Engineer: Begin with a proline. On this target, the DUF218 domain-containing protein from Halobacteria, one proline near the C-terminal end sits under a cluster of the minibinder's aromatic side chains. Here are the two chains.

Target sequence: MVIVVLGDRLRSDSIHPHLRRRVDTGIEALEATDARYLLFTGAATNPEVPRAECEVMGEYAGSRGVDPERILLEDEAHDTRGNGYFSRLLVDEHAPKTETVSVVSSRMHLRRARYIFEQCFGGRCEIDASYAVDPDPDYDDFTESEIRRLHEEDREFFDKITPGDTDAIRRRLAAGDPAYAWLAGDWE

Starting binder: MSRAERVARLLAAYRRYFGMFLRYDERSGIYLIDVDGRRFSSRSKEEFVEYLDDLYEEYQRRR

The two are predicted to dock like this:
Amino acid sequence: MVIVVLGDRLRSDSIHPHLRRRVDTGIEALEATDARYLLFTGAATNPEVPRAECEVMGEYAGSRGVDPERILLEDEAHDTRGNGYFSRLLVDEHAPKTETVSVVSSRMHLRRARYIFEQCFGGRCEIDASYAVDPDPDYDDFTESEIRRLHEEDREFFDKITPGDTDAIRRRLAAGDPAYAWLAGDWE
Amino acid sequence: MSRAERVARLLAAYRRYFGMFLRYDERSGIYLIDVDGRRFSSRSKEEFVEYLDDLYEEYQRRR
């Protein structure tokens, strides 16, 4: 089992409260299961903050006593579709026999993220989305209407892609976002 | 930090994000962005970064 904690846009060089709660929830899941790895996913997504989301999450997990050998950092993802795709690649590399991936995010975000991870992993892994972080007064989670709209866009993105087909997903990511255009370069 | 330093930092971040779609023509002194049918150019670094701020946030809405 691998625990995957999705990043959130940084507000400063320090971890903000909601993101800290995502990491704490991931640590609780790591301790409550036989999971081998805690995987943090997210690139530098705030141009004002020159740090990757995964770096900030990993630093905080280390400060909580998590063994660095159990931490995987995924620093290429700029969005939830990238979170799913690049986490699939890291799981294949570091935990090739894993049958379950647990995804940690905010409650509303998990409704969308579970679907994306199911598309990226296909039959490779079961996706567990039971580790939801409830919002606090200072965190603007997605509204119902926003999640419905974004989820429909995700369904359109994955249309006609067989779940788990990483080559097809890679090509569509490369075509759809300038951050991923580099994925088109070497598709032998 | 100064305004100029902030503009330079943002431009560096956007050069990493937009990659080959963001260019600077030393001959003309023009900054150019051309991605997904969205084209904008300026000789003003400050004006160019203001455009990139808005463009970047459009991509981030689906995050």

Which proline is it, and what surrounds it?

Analyst: It is target Pro178. Binder Tyr17, Phe18, Phe21, Val35 and Tyr59 all pack against it, while binder Arg62 forms a salt bridge with its neighbor, target Asp177. A second patch runs from target Ala44 to Pro50, where binder helix 1 and Tyr56 of helix 2 sit around Pro47 and Glu48. Structures and binding effects alike are computed here; none has been measured.

Engineer: The starting design is the first incumbent, then. Step one is the substitution Arg6 to Leu, in helix 1. Arg6 forms a salt bridge with target Glu48. Does the substitution impair binding to the target?

Analyst: Yes, binding is predicted to be badly impaired, and the incumbent stays. The model can no longer place the binder with confidence, so Leu6 has no contacts worth reading. A likely reason is charge: leucine cannot pair with the acidic Glu48.

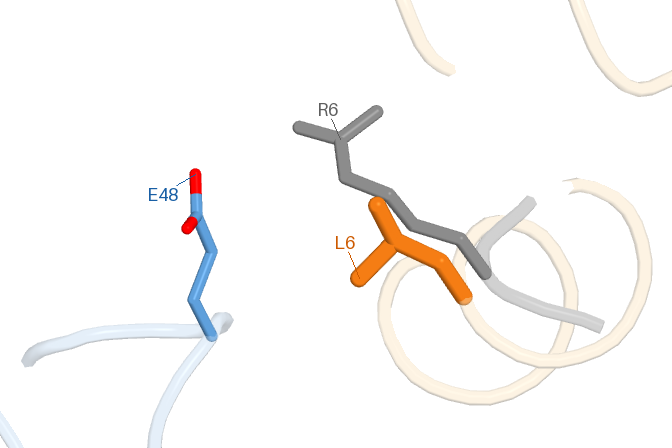
Binder Arg6 to Leu, with the old side chain in gray, the new one in orange and target Glu48 in blue. In every panel, a dashed line is a polar contact in that particular model; the text follows the consensus of the predictions, so the two can differ.

Engineer: Next, Arg9 to Met, also in helix 1. The arginine side chain hydrogen-bonds to the backbone of target Glu48 and packs against target Pro50. Would you be able to tell me whether this damages the interface?

Analyst: Yes, binding likely suffers, by prediction, so the substitution is dropped. Met9 rests on Glu48 but loses both the hydrogen bond and the Pro50 contact. Methionine's nonpolar side chain probably cannot replace arginine's polar contact here.

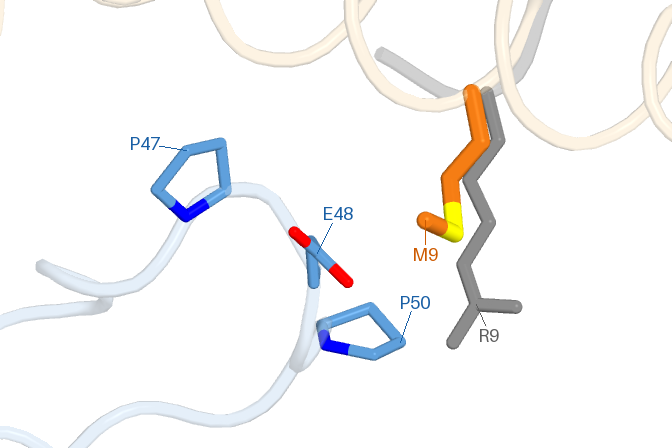
Binder Arg9 to Met, near target Pro47, Glu48 and Pro50.

Engineer: Now helix 2. Assume Tyr56 to His were introduced. Tyr56 hydrogen-bonds through its side chain to the backbone of target Thr45 and packs on target Pro47. Is binding predicted to drop?

Analyst: Yes, it's predicted to drop sharply, and the incumbent is unchanged. The complex has no reliable modelled pose, so His56 cannot be assigned contacts. Perhaps the smaller ring fills this spot less well.

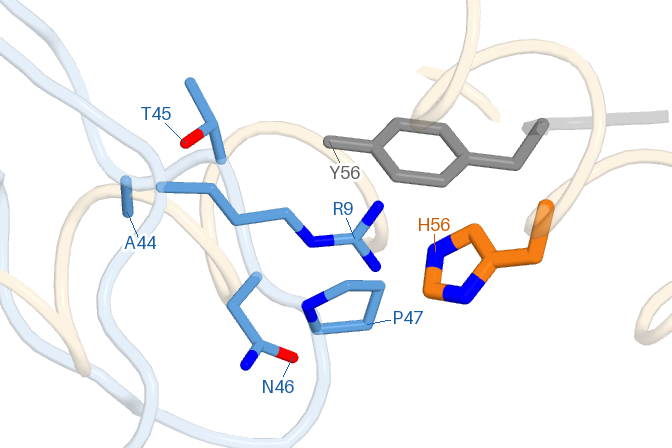
Binder Tyr56 to His, laid onto the earlier design's pose, near target Arg9, Ala44, Thr45, Asn46 and Pro47.

Engineer: The next step combines Arg6 to Leu, Phe18 to Trp and Glu57 to Lys. Arg6 pairs with target Glu48, Phe18 packs on target Pro178, and Glu57 forms a salt bridge with target Arg9. Stronger binder, weaker binder, or no change?

Analyst: Weaker binder, by a large predicted margin; none of the three is kept. Again the pose is unreliable. Arg6 to Leu already did this much harm alone, so the step says little about the other two, although Lys57 would place like charges together at target Arg9.

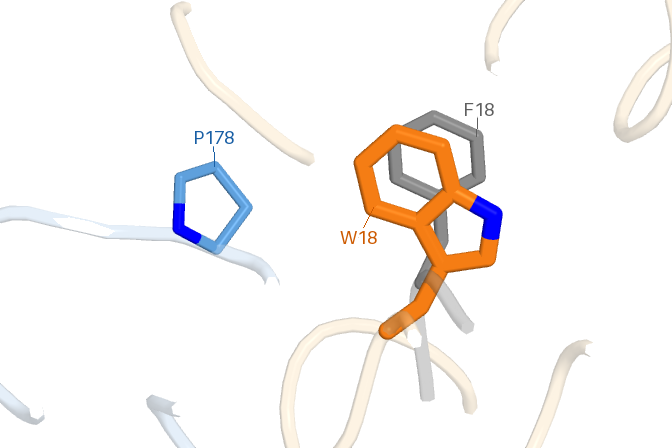
Binder Phe18 to Trp, near target Pro178.

Engineer: Take Phe21 to Asp alone, in the loop after helix 1. Phe21 packs on target Pro178 and Ala181. Does that sacrifice binding strength?

Analyst: Yes, predicted strength is sacrificed, and Phe21 stays. The binder settles into a different modelled pose, in which Asp21 has no lasting contact with the target. A small, charged side chain is likely a poor substitute for an aromatic ring on this nonpolar surface.

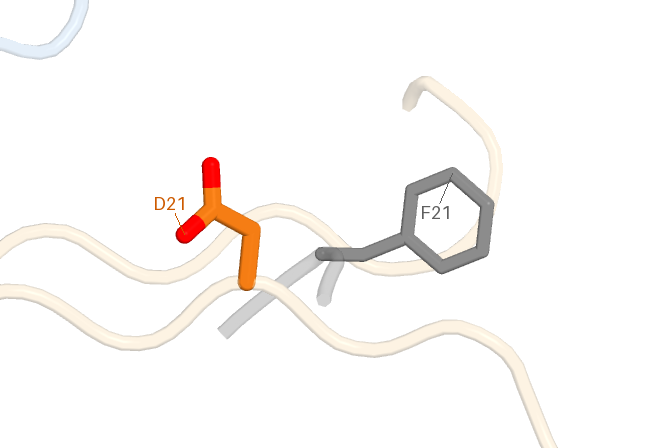
Binder Phe21 to Asp, with the old binder laid onto the new pose; no target residue is close enough to be drawn.

Engineer: Three together now: Leu10 to Val, Val35 to Phe and Arg63 to Asn. Leu10 packs on target Pro47 and Glu48, and Val35 on Pro178. Arg63 packs on Thr45 and Asp79, forms a salt bridge with Glu53 and hydrogen-bonds to the backbone of His78, while its own backbone bonds to Thr80 and Arg112. Does the set impair binding?

Analyst: Yes, severe impairment is predicted, and the incumbent remains. No trustworthy pose emerges. Asparagine is shorter than arginine and uncharged, so it could not keep the Glu53 salt bridge, but the step cannot separate that loss from the other two substitutions.

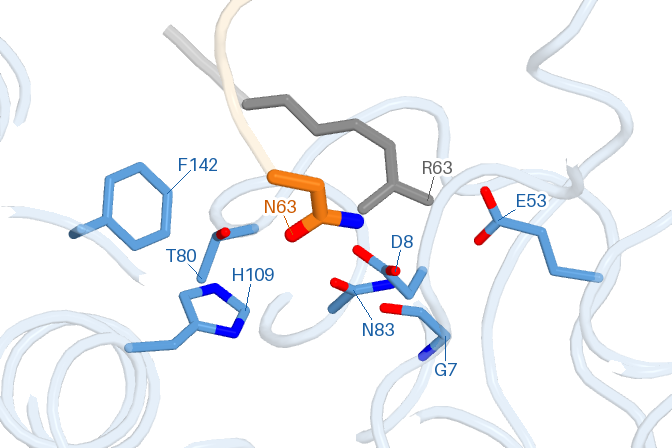
Binder Arg63 to Asn, laid onto the earlier design's pose, near target Gly7, Asp8, Glu53, Thr80, Asn83, His109 and Phe142.

Engineer: Back to position 10 by itself: Leu10 to Lys, with Leu10 still packing on target Pro47 and Glu48. Would this damage the interface?

Analyst: No, it likely benefits binding, according to the prediction, and Lys10 enters the incumbent. Lys10 keeps both contacts, and binder Arg6 and Arg9 now pack on Glu48 too. Added positive charge beside an acidic residue is the probable advantage.

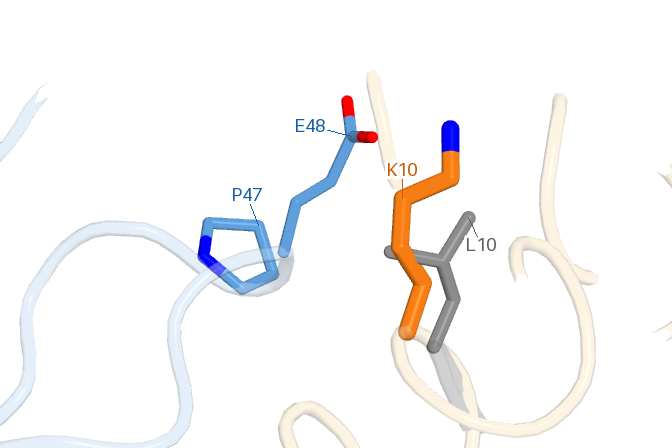
Binder Leu10 to Lys, near target Pro47 and Glu48.

Engineer: With Lys10 in place, assume Tyr56 to His is tried again. Tyr56 still bonds to the Thr45 backbone and packs on Pro47 of the target. Is binding predicted to drop?

Analyst: Yes, it's predicted to drop, so Tyr56 stays. This time the pose holds: His56 packs on Pro47 but lacks the hydrogen bond to Thr45, a plausible cost. Binder Arg62 also moves away from target Arg81, though losing a like-charge neighbor is no obvious harm.

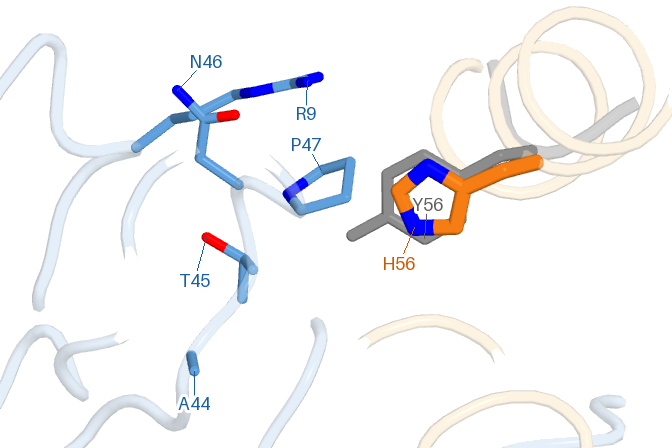
Binder Tyr56 to His, near target Arg9, Ala44, Thr45, Asn46 and Pro47.

Engineer: Another set: Tyr17 to Phe, Tyr56 to Trp and Arg63 to Asn. Tyr17 packs on target His78, Pro178 and Ala179 and hydrogen-bonds to Asp177. Tyr56 has the contacts just described, and Arg63's backbone bonds to target Thr80 and Arg112. Which bin?

Analyst: Weaker binder, with a large predicted loss; the incumbent holds. The model finds no dependable pose. Phe17 lacks the hydroxyl that tyrosine could offer Asp177, but with three substitutions at once the blame cannot be assigned.

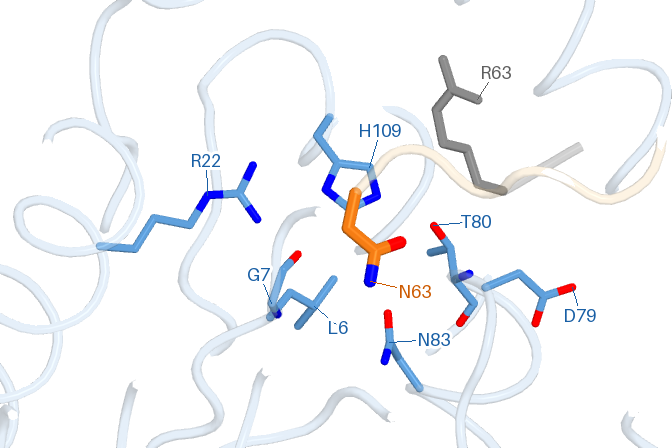
Binder Arg63 to Asn, laid onto the earlier design's pose, near target Leu6, Gly7, Arg22, Asp79, Thr80, Asn83 and His109.

Engineer: Arg9 to Met again, now beside Lys10. Arg9 bonds to the Glu48 backbone and packs on target Glu48 and Pro50. Does the substitution sacrifice binding strength?

Analyst: No, predicted strength is preserved, about level with the incumbent, which is kept. Met9 packs on the same two residues, and Lys10 gains a salt bridge with Glu48. That new charge pairing may offset the lost hydrogen bond.

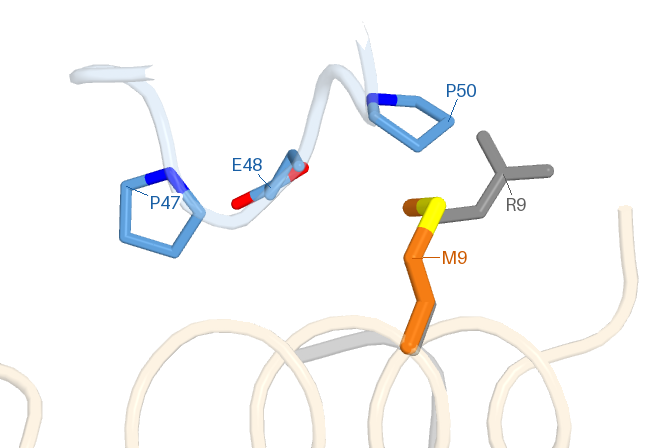
Binder Arg9 to Met, near target Pro47, Glu48 and Pro50.

Engineer: Lys10 to Met next. Lys10 packs on target Pro47 and Glu48. Does removing its charge impair binding?

Analyst: Yes, a large impairment is predicted, and Lys10 stays. Met10 touches the same two residues, but binder Arg6 no longer packs on Glu48, nor Arg9 on Pro50. Losing a positive charge near Glu48 fits the direction, though the contacts do not fully explain so large a fall.

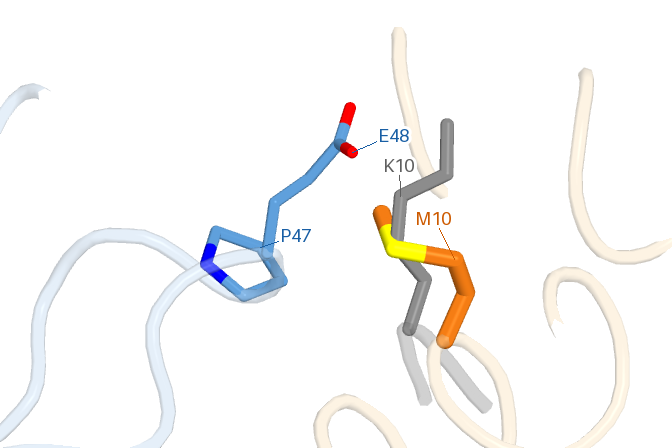
Binder Lys10 to Met, near target Pro47 and Glu48.

Engineer: Arg61 to Leu, in helix 2. Arg61 makes only marginal contact with target Leu150. Can you tell me whether the interface is damaged?

Analyst: No, binding likely holds at about the same predicted level; the incumbent is retained. Leu61 just grazes target Arg149 and Leu150. With so little contact before or after, the side chain probably matters little.

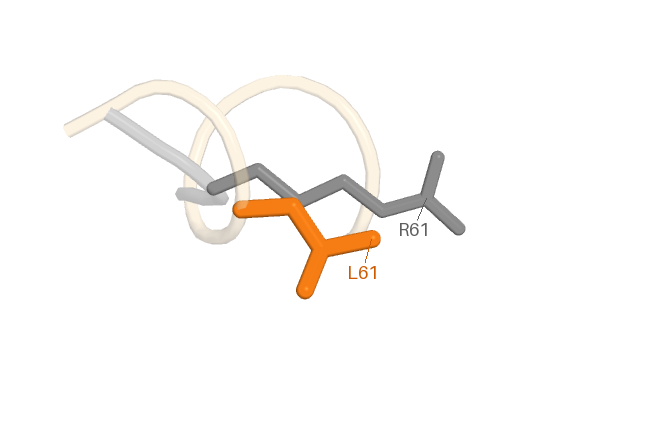
Binder Arg61 to Leu; no target residue is close enough to be drawn.

Engineer: Assume Arg6 to Leu, Arg9 to Met and Ala13 to Tyr go in together. Arg6 has its salt bridge with target Glu48 and packs on it, Arg9 bonds to the Glu48 backbone and packs on Glu48 and Pro50, and Ala13 packs on Pro47. Is binding predicted to drop?

Analyst: No, it's predicted to rise, and all three join the incumbent. Leu6 packs on Glu48, and Met9 on Glu48 and Pro50. Tyr13 packs on Ala44 and Pro47 and hydrogen-bonds to the Ala44 backbone, while Lys10 takes up a salt bridge with Glu48. That pairing may make Arg6's charge less necessary. Met9 alone was neutral on this background, but the gain cannot be divided further.

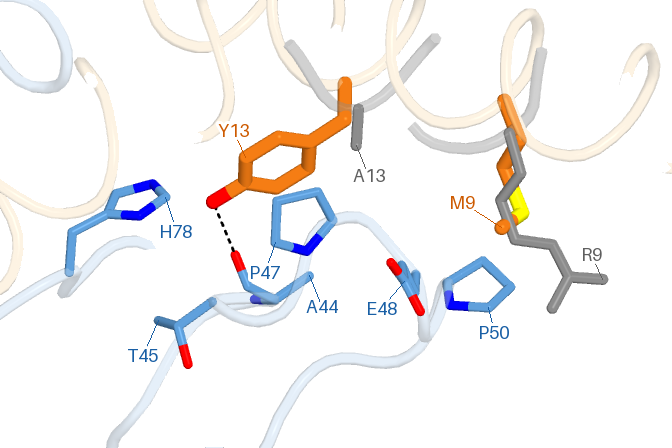
Binder Arg9 to Met and Ala13 to Tyr, near target Ala44, Thr45, Pro47, Glu48, Pro50 and His78.

Engineer: On that new background, Tyr56 to His once more. Tyr56 still hydrogen-bonds to the Thr45 backbone and packs on target Pro47. Stronger, weaker, or no change?

Analyst: Stronger binder, by prediction, so His56 is carried forward. It packs on Pro47 without the Thr45 hydrogen bond, and binder Arg62 again sits near target Arg81. These contacts do not explain the gain. What differs from the previous attempt is the trio at positions 6, 9 and 13, so the effect appears to depend on the surroundings.

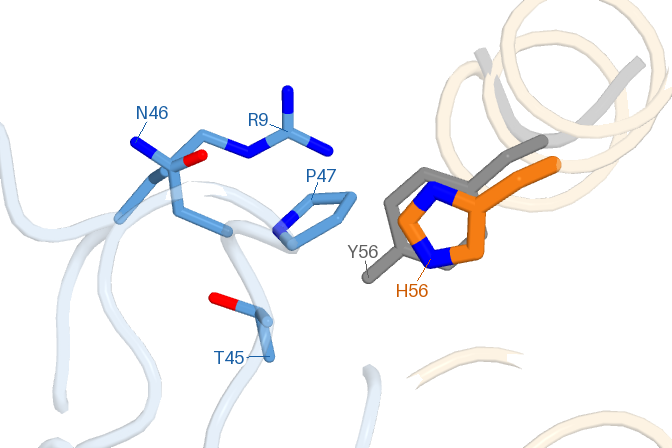
Binder Tyr56 to His, near target Arg9, Thr45, Asn46 and Pro47.

Engineer: Gln60 to Asn, also in helix 2. Gln60 lightly touches target Arg9, Thr45 and His78. Does this sacrifice binding strength?

Analyst: Yes, some predicted strength is sacrificed, and Gln60 stays. Asn60 grazes the same residues, but nearby Arg62 loses its backbone's hydrogen bond to target Arg112 and its side chain's bond to the Gly176 backbone. The shorter side chain may disturb that neighbor indirectly.

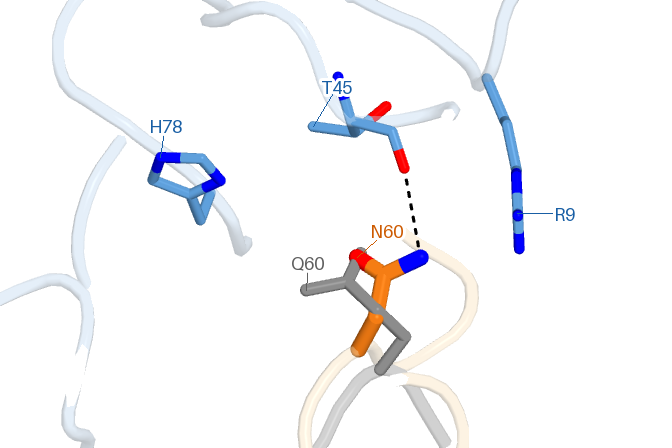
Binder Gln60 to Asn, near target Arg9, Thr45 and His78.

Engineer: Lys10 to Ile, Tyr13 to Arg and Glu57 to Phe, together. Lys10 packs on target Pro47 and Glu48 and forms a salt bridge with Glu48. Tyr13 packs on Ala44, Thr45 and Pro47 and bonds to the Ala44 backbone. Glu57 pairs with target Arg9. Is binding impaired?

Analyst: Yes, severely, by prediction, and all three are rejected. The pose is too uncertain to read contacts from. Ile10 and Phe57 cannot form the salt bridges their predecessors made, which may contribute, but the individual effects remain unseparated.

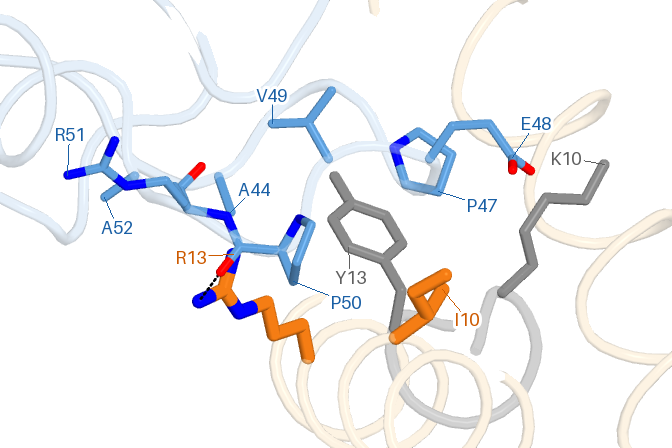
Binder Lys10 to Ile and Tyr13 to Arg, near target Ala44, Pro47, Glu48, Val49, Pro50, Arg51 and Ala52.

Engineer: Which design stands at the end?

Analyst: The one completed by Tyr56 to His, carrying Leu6, Met9, Lys10, Tyr13 and His56. It is predicted to bind far better than the starting design, with a confidently modelled interface.

Final binder: MSRAELVAMKLAYYRRYFGMFLRYDERSGIYLIDVDGRRFSSRSKEEFVEYLDDLHEEYQRRR

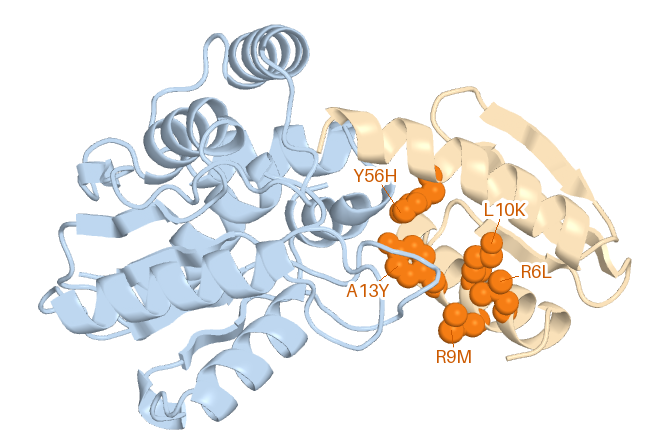
The whole final complex, with the target in pale blue, the binder in pale orange and the side chains that differ from the start as orange spheres.

Engineer: What does this target want from a binder?

Analyst: Around target Glu48, the predictions favor a positive charge, with lysine at binder position 10 the clearest case: it beats leucine and methionine in single substitutions. Leucine at position 6 is harmful in the starting design but acceptable within the set that includes Met9 and Tyr13, with Lys10 already present. Met9 likewise goes from harmful to neutral once Lys10 is there. Tyr13 adds contacts at Ala44 and Pro47, though its own contribution is not isolated.

Around target Pro178, keep the nonpolar and aromatic cluster of Tyr17, Phe18, Phe21, Val35 and Tyr59. Only Phe21 is tested alone, and there an acidic side chain is predicted to hurt. Arg62, paired with Asp177, is never substituted, but it looks worth preserving.

Position 56 depends on context: histidine is predicted to help only after positions 6, 9 and 13 change. Gln60 is favored over asparagine, while position 61 tolerates either arginine or leucine. Glu57 pairs with target Arg9, and Arg63 meets the target near Asp79, Thr80 and Arg112; substitutions at either fail only in groups, so keeping both is the cautious choice, not a proven need. Above all, avoid removing positive charge near Glu48 without a replacement, or placing an acid against the Pro178 surface.